# Minibinder mutations at the C-terminal face of RuvC

A leucine at the very end of the target chain marked one edge of the site, which also took in neighbouring helices and a tyrosine-bearing loop. The target was the crossover junction endodeoxyribonuclease RuvC from unclassified Elusimicrobiota, possibly one domain of the protein.

Target sequence: MIVLGIDPGLARCGWAVIEQNARKDNKIIDFGCIETKATTELPQRLTALYSTLEEIINKYKPHVVSLEKQYLFMNNKSVLATSQARGVIVLVAARNNLPIREYNPKLVKMSVTGYGAADKQQIQRMVKILLKLKEIPTPDDIADAMAVGLCHLNSASLNLKL

Starting minibinder, 74 residues: MSEKQRKKIVSILMSLGKTEEEAKEFLEQMQEEFPDEEILQMLEHRYKRASEESKNAIRQLIKIYRERIKEKKQ

Modelled complex:
Amino acid sequence: MIVLGIDPGLARCGWAVIEQNARKDNKIIDFGCIETKATTELPQRLTALYSTLEEIINKYKPHVVSLEKQYLFMNNKSVLATSQARGVIVLVAARNNLPIREYNPKLVKMSVTGYGAADKQQIQRMVKILLKLKEIPTPDDIADAMAVGLCHLNSASLNLKL
Amino acid sequence: MSEKQRKKIVSILMSLGKTEEEAKEFLEQMQEEFPDEEILQMLEHRYKRASEESKNAIRQLIKIYRERIKEKKQ
Repeated sequence: MIVLGIDPGLARCGWAVIEQNARKDNKIIDFGCIETKATTELPQRLTALYSTLEEIINKYKPHVVSLEKQYLFMNNKSVLATSQARGVIVLVAARNNLPIREYNPKLVKMSVTGYGAADKQQIQRMVKILLKLKEIPTPDDIADAMAVGLCHLNSASLNLKL
Repeated sequence: MSEKQRKKIVSILMSLGKTEEEAKEFLEQMQEEFPDEEILQMLEHRYKRASEESKNAIRQLIKIYRERIKEKKQ
């Protein structure tokens, strides 16, 4: 099973490709962050996001896209950009016949750390351990993508690979 | 951590499916990254959702970490 975990964003979109083997061990295959500048026109930013995600999908052939659920908050310009990025992600998944699974933020935290109120550093440290990383990746969006990818793989009911 | 505690934790992790080397590495990394209190908290939450097969192993880990925390307060 190969999951593409994504942390949506227009300026920064974190992604992680994780493979689960028959022993339910998770292996990081590749990861990164798609960056676009605010000074670049919106159509070009969305095109870059789409094209890069399609390249990732074609290279790694994931079986599913995993996302964190989005909740609306008032007076937040980042919500608009995140929604635009999510639209591109849904489109590229649809064009490639990939199912999308969405997970609420508390469930993502619980699946990685066992603790729904875990802070960002606790999640990053646990992601590092679970994926056997040499260091916590930067920017933070990458670890967030890893966490939501792990959440999908762990949702096969309490895979306790401690 | 005492050698007795370490060997017991490694044995429990092996019962959950890890090889001995995987269990030793996992324990080392967890001890490096988290204080005992945070490890206990994570174990207690995992216990609530554990399969019956895993519950006994997690209960044993919880007992060990409770003892470790109690020892530090003395």

All structures and effects came from comparing predicted complexes, and none was measured. Each round mutated the best binder so far, called the parent sequence. Initially, binder helix 2 lay against target R125, M126 and I129, while helix 3 met target M110 to Y115.

## The hydrophobic centre and its surroundings

Round 1 introduced M42F/R59E. Binder M42, in helix 3, touched target T113, whereas R59, in helix 4, had no steady contact. Predicted binding improved, and the variant became the parent sequence. F42 kept T113 and also reached target M126, L130 and L162, while binder E22 lost a salt bridge to target R23. The ring plausibly filled a hydrophobic hollow, although this round did not separate it from R59E.

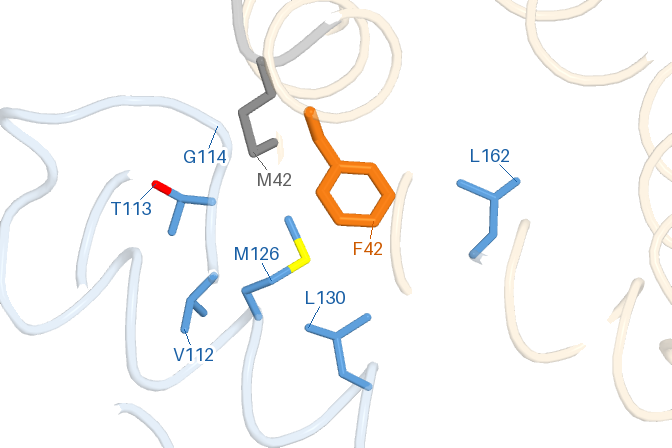
M42F near target T113, M126, L130 and L162, with the old side chain gray, the new one orange and target residues blue. Only one of the repeated predictions is pictured each time, with dashes for its possible hydrogen bonds; a bond that most other predictions lack is treated as absent in the text.

Round 2 tested E33Y/K72E. Binder E33, in helix 2, lay against target R125 and I129 and formed a salt bridge with R125; K72, in helix 4, had no lasting contact. The variant was predicted to bind far more loosely and was dropped. It could not be placed reliably on the target, so neither mutation could be singled out.

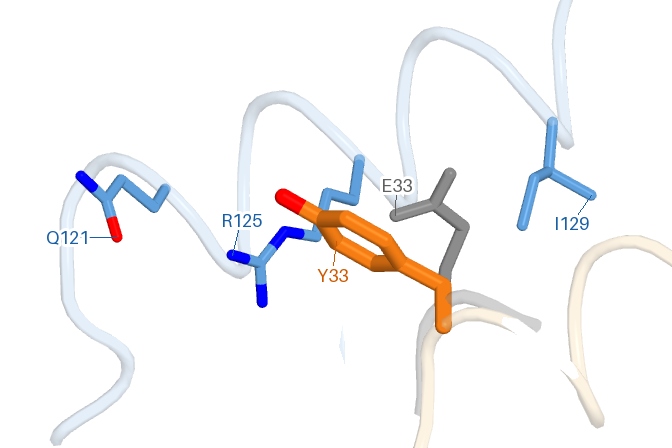
E33Y, laid onto the earlier design's pose, near target Q121, R125 and I129.

Round 3 combined Q31L/Q41K. Binder Q31, in helix 2, made no steady contact, and Q41, in helix 3, rested on target Y115. Against the parent sequence, the modelled hold was looser, and the pair was discarded. K41 still met Y115 and L31 gained no partner, so the contacts did not explain the decline.

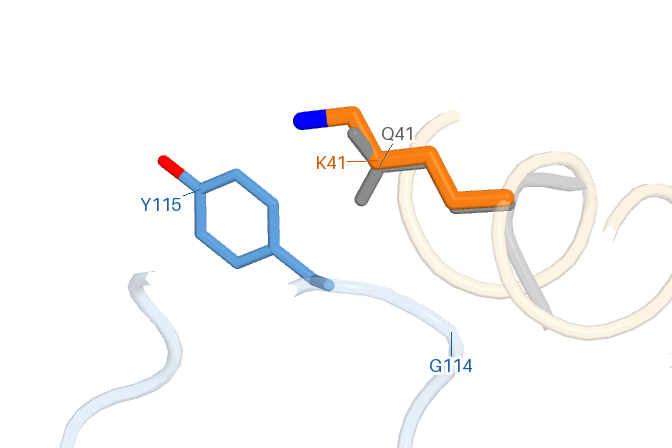
Q41K beside target G114 and Y115.

In round 4, F26V/F42Q replaced binder F26, which met target I129 from helix 2, and F42, which sat among target T113, M126, L130 and L162. The prediction was a large impairment of binding, and the parent sequence stayed. No dependable complex emerged. A smaller valine and a polar glutamine probably both covered this nonpolar surface poorly.

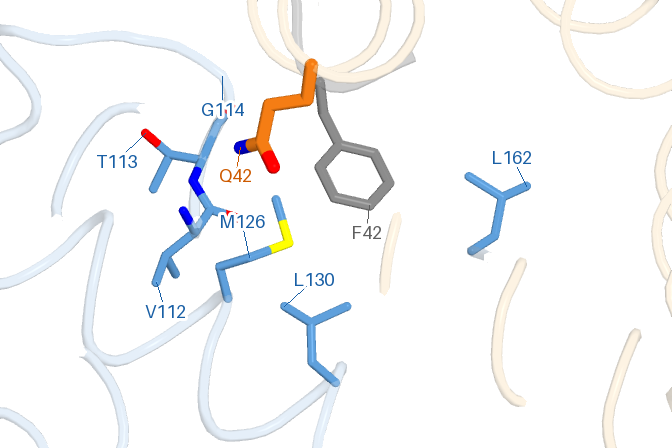
F42Q, laid onto the earlier design's pose, near target T113, M126, L130 and L162.

Round 5 paired L13E/F42L. Binder L13, in helix 1, only grazed target L162, while F42 occupied the hydrophobic centre. Much looser binding was predicted, with no trustworthy placement, and the variant was rejected. Leucine may have underfilled the ring's space, or a charge at position 13 may have disturbed the binder's fold.

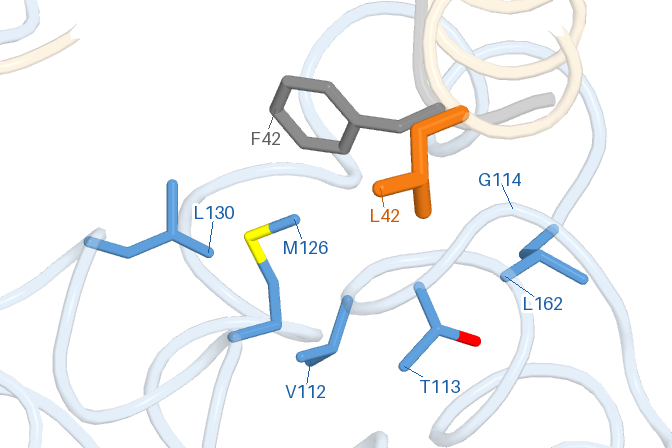
F42L among target T113, M126, L130 and L162.

## The charged rim and the target's tail

Round 6 made the single mutation E22Y in helix 2, where the binder's glutamate formed a salt bridge with target K132. The computed hold was far looser than that of the parent sequence, which was retained. The binding mode became uncertain. Tyrosine removed the charge that complemented K132, suggesting that this pairing helped to position the binder.

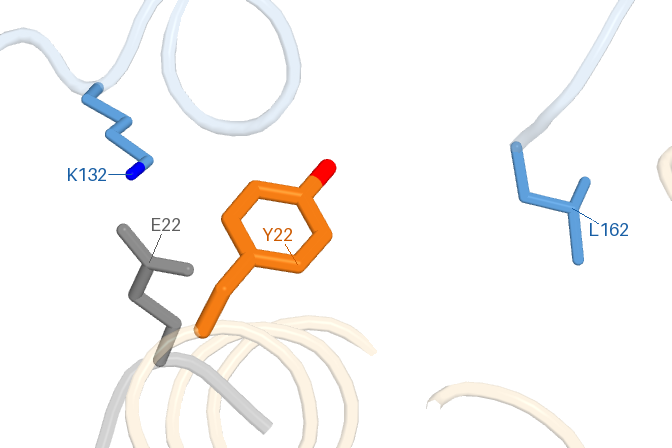
E22Y near target K132 and L162.

Round 7 introduced Q41K/R49H, both in helix 3. Binder Q41 touched target Y115; R49 lay against target L160 and hydrogen-bonded to the backbone of target N154, S155 and S157. Binding was predicted to improve, and both mutations were carried forward. K41 stayed on Y115, while H49 kept L160 and formed a backbone-to-backbone hydrogen bond with it. The shorter side chain may have let the target's tail settle better. Q41K had also appeared in the weaker round 3 variant, which pointed toward R49H without isolating it.

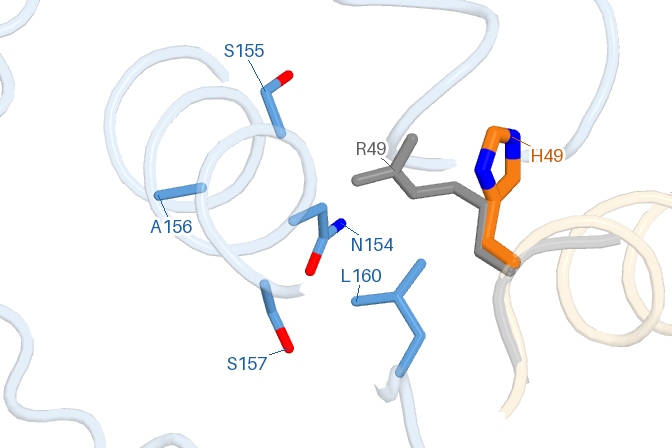
R49H beside target N154 to S157 and L160.

In round 8, E22Q/E33Q neutralised the binder glutamates that paired with target K132 and R125, respectively. The variant was expected to bind more loosely and was set aside. Q22 had no steady contact, whereas Q33 still lay against R125 and target I129 and made a backbone hydrogen bond to R125. Both salt bridges were gone, a likely cost that could not be divided between the positions.

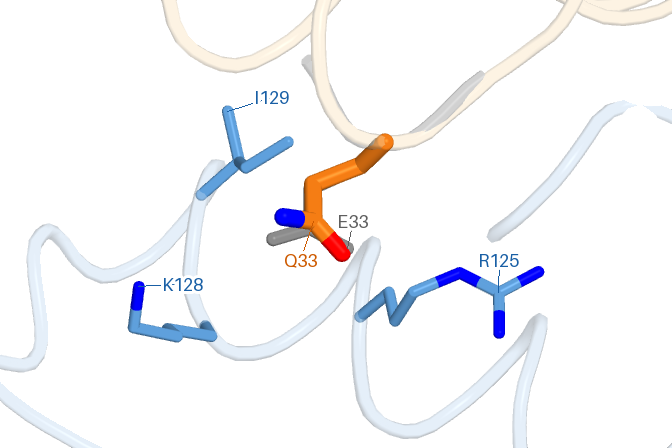
E33Q near target R125, K128 and I129.

Round 9 tested F26R/E33K. Binder F26 touched target I129, and E33 touched both I129 and its salt-bridge partner, target R125. The predicted hold was much looser, so the parent sequence stood. The binder found no reliable position, perhaps because the new positive charges faced a helix already carrying R125 and K128.

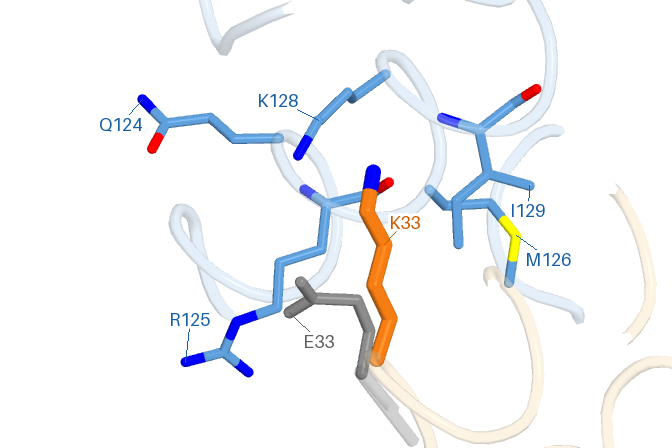
E33K, laid onto the earlier design's pose, near target R125, K128 and I129.

## The surface around target M126 and I129

Round 10 combined F34M/F42Q. Binder F34, in the loop after helix 2, covered target Q122, R125, M126 and I129, while F42 met M126 from helix 3. Modelled binding was severely impaired, and neither mutation was kept. The complex was too uncertain to read, but losing both rings probably left the area around M126 poorly filled.

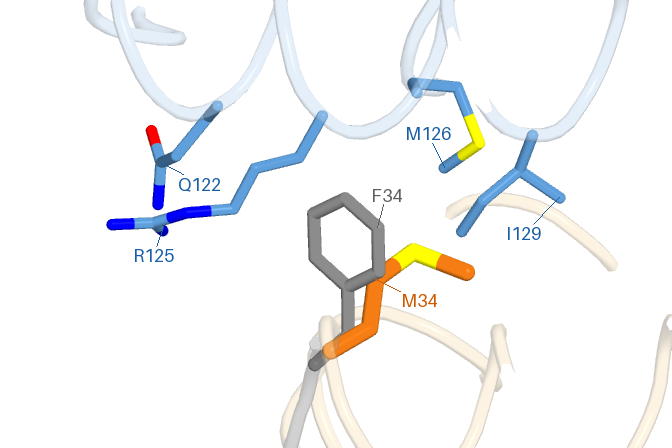
F34M, laid onto the earlier design's pose, near target Q122, R125, M126 and I129.

Round 11 made M30A/F42I. Binder M30, in helix 2, rested on target M126 and I129, and F42 shared M126. This variant was predicted to bind far less tightly and was discarded. No credible arrangement was obtained. Both replacements were nonpolar but smaller, suggesting that volume and shape mattered alongside hydrophobicity.

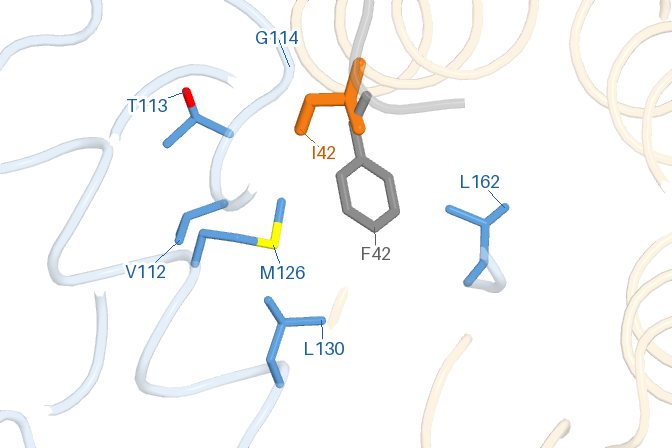
F42I among target T113, M126, L130 and L162.

Round 12 introduced E22R/Q29N in helix 2, where binder E22 paired with target K132 and Q29 touched target I129. Relative to the parent sequence, the computed hold was far looser, and the pair was dropped. N29 kept I129 and binder R46 gained a hydrogen bond to the backbone of target S111, but R22 only brushed K132. Charge reversal was the likelier cause, in line with the other mutations at position 22.

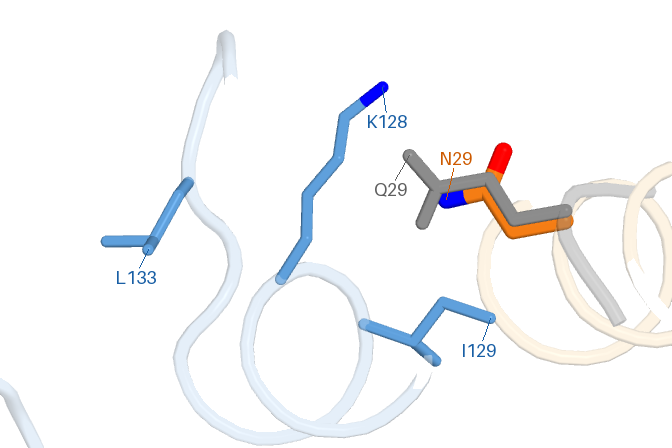
Q29N near target K128, I129 and L133.

## The tail and the basic edge

Round 13 tested R46K alone. Binder R46, in helix 3, lay along target L160 and L162. The prediction was a large loss of binding, and arginine was retained. K46 touched the same leucines and binder F26 gained L162, but the backbone hydrogen bond between binder H49 and L160 disappeared. Arginine's broad, flat guanidinium group may have supported the tail in a way that charge alone could not.

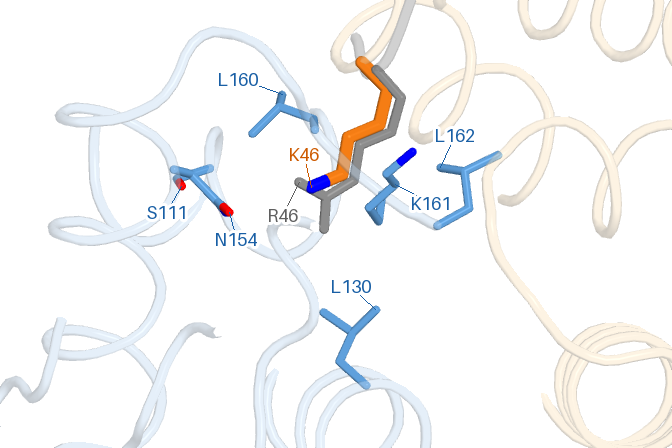
R46K near target S111 and L160 to L162.

Round 14 paired E33H/A50L. Binder E33 contacted target R125 and I129, and A50, in the loop after helix 3, lightly touched target L158, N159 and L160. Far weaker binding was predicted, leaving the parent sequence unchanged. The variant had no dependable placement. Leucine may have crowded the tail, though an effect of histidine could not be excluded.

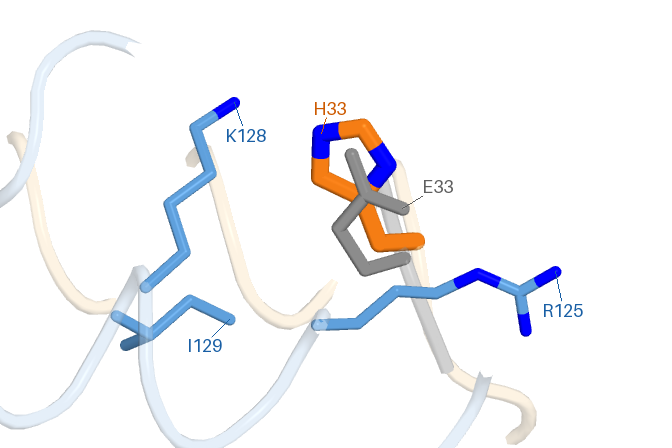
E33H, laid onto the earlier design's pose, near target R125, K128 and I129.

Round 15 introduced E33Y/K73N. Binder E33 still formed its salt bridge with target R125 and touched I129; K73, in helix 4, had no steady contact. The modelled hold was firmer, and this variant became the parent sequence. Y33 lay against target R125, K128 and I129, with a backbone hydrogen bond to R125 and a hydrogen bond to K128, which binder Q29 now also bonded. Ring contact with these long side chains plausibly outweighed the lost salt bridge. However, E33Y had fared badly in round 2, so the accompanying mutation or the intervening Q41K/R49H probably mattered.

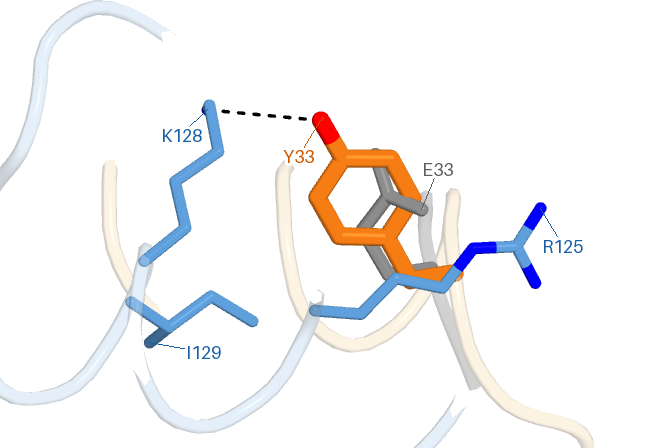
E33Y beside target R125, K128 and I129.

## Binder helices 3 and 4

Round 16 made E38P near the start of helix 3. Binder E38 touched target Y115 and hydrogen-bonded to it and to target Q122. Predicted binding improved, and the proline was carried forward. P38 kept the Y115 contact without those hydrogen bonds, and binder R46 gained one to the backbone of target S111. Proline often suits a helix's first turn, and it may have stiffened this one while offering the tyrosine a nonpolar face.

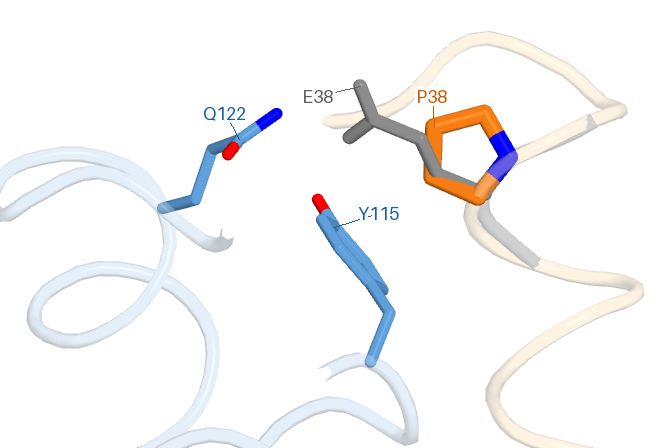
E38P near target Y115 and Q122.

Round 17 tested F42M, restoring the binder's original residue where the ring contacted target T113, M126, L130 and L162. The variant was predicted to bind much more loosely and was rejected. It could not be positioned with confidence. This mutation isolated position 42 and supported the inference that a rigid aromatic ring filled the centre better than a flexible chain.

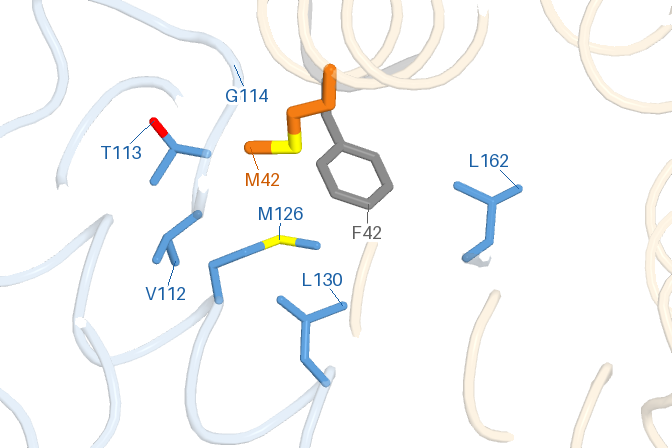
F42M among target T113, M126, L130 and L162.

Round 18 introduced N56E in helix 4, where the binder's asparagine had no steady target contact. The expected hold was neither firmer nor looser to any clear degree, and the parent sequence was kept. E56 also found no partner, consistent with a position outside the interface.

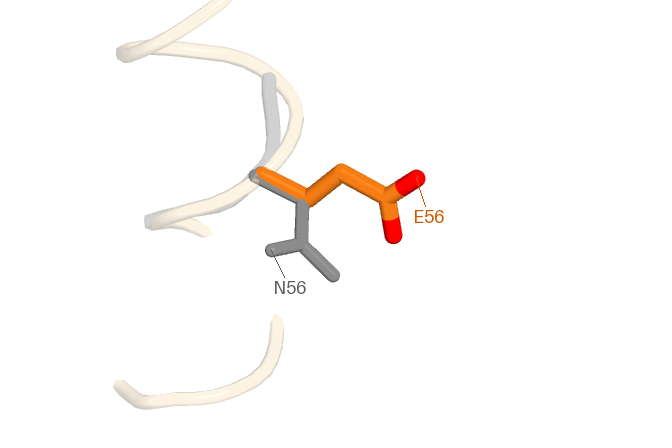
N56E, with no target residue close enough to be drawn.

Round 19 combined H45T/R46F in helix 3. Binder H45 lay against target M110, S111 and G114; R46 touched target L160 and L162 and hydrogen-bonded to the backbone of target S111 and K161. Computed binding was greatly impaired, and the variant was discarded. No reliable complex formed. Phenylalanine could not supply arginine's side-chain hydrogen bonds and threonine offered less surface than histidine, so either may have contributed.

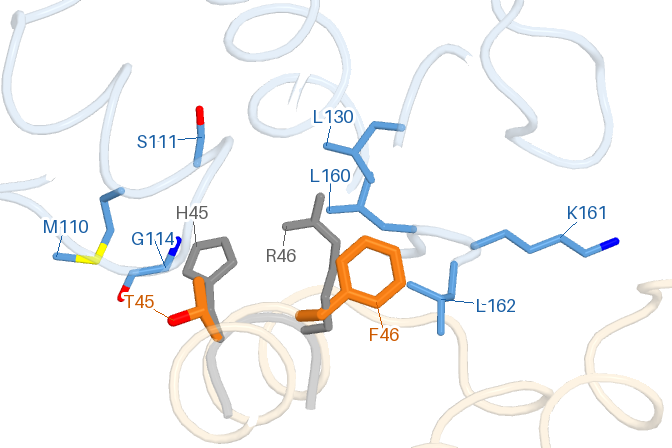
H45T/R46F near target M110, S111, G114 and L160 to L162.

## The interface as a whole

The best design came from round 16 and carried E33Y/E38P/Q41K/M42F/R49H/R59E/K73N. It was predicted to bind far better than the starting design, with a confidently modelled interface.

Final sequence: MSEKQRKKIVSILMSLGKTEEEAKEFLEQMQEYFPDEPILKFLEHRYKHASEESKNAIEQLIKIYRERIKEKNQ

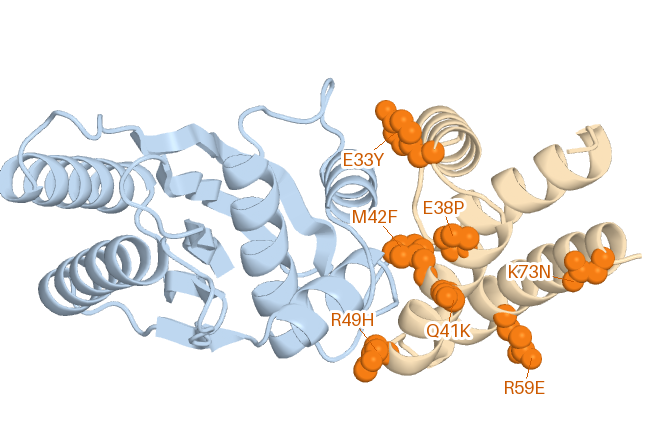
The final complex, with the target pale blue, the binder pale orange and side chains that differ from the start as orange spheres.

The predictions favored an aromatic centre, above all binder F42 against target T113, M126, L130 and L162. Binder F26, M30 and F34 extended the nonpolar cover over target M126 and I129, although they were only mutated in pairs with other positions. At the rim, the models preferred a negative charge at binder position 22, opposite target K132. Along the tail they preferred arginine at 46, bridging the backbone of target S111 and K161, and at target Y115 they preferred a compact proline at 38. Binder Y33 against target R125 and K128, and H49 against target L160, belonged to improved variants but were never tested alone.

The predictions disfavored smaller or polar residues at binder position 42, loss of the acid at 22, and even lysine at 46. With less certainty, they also argued against positive charges facing the target's basic helix and added bulk at binder position 50.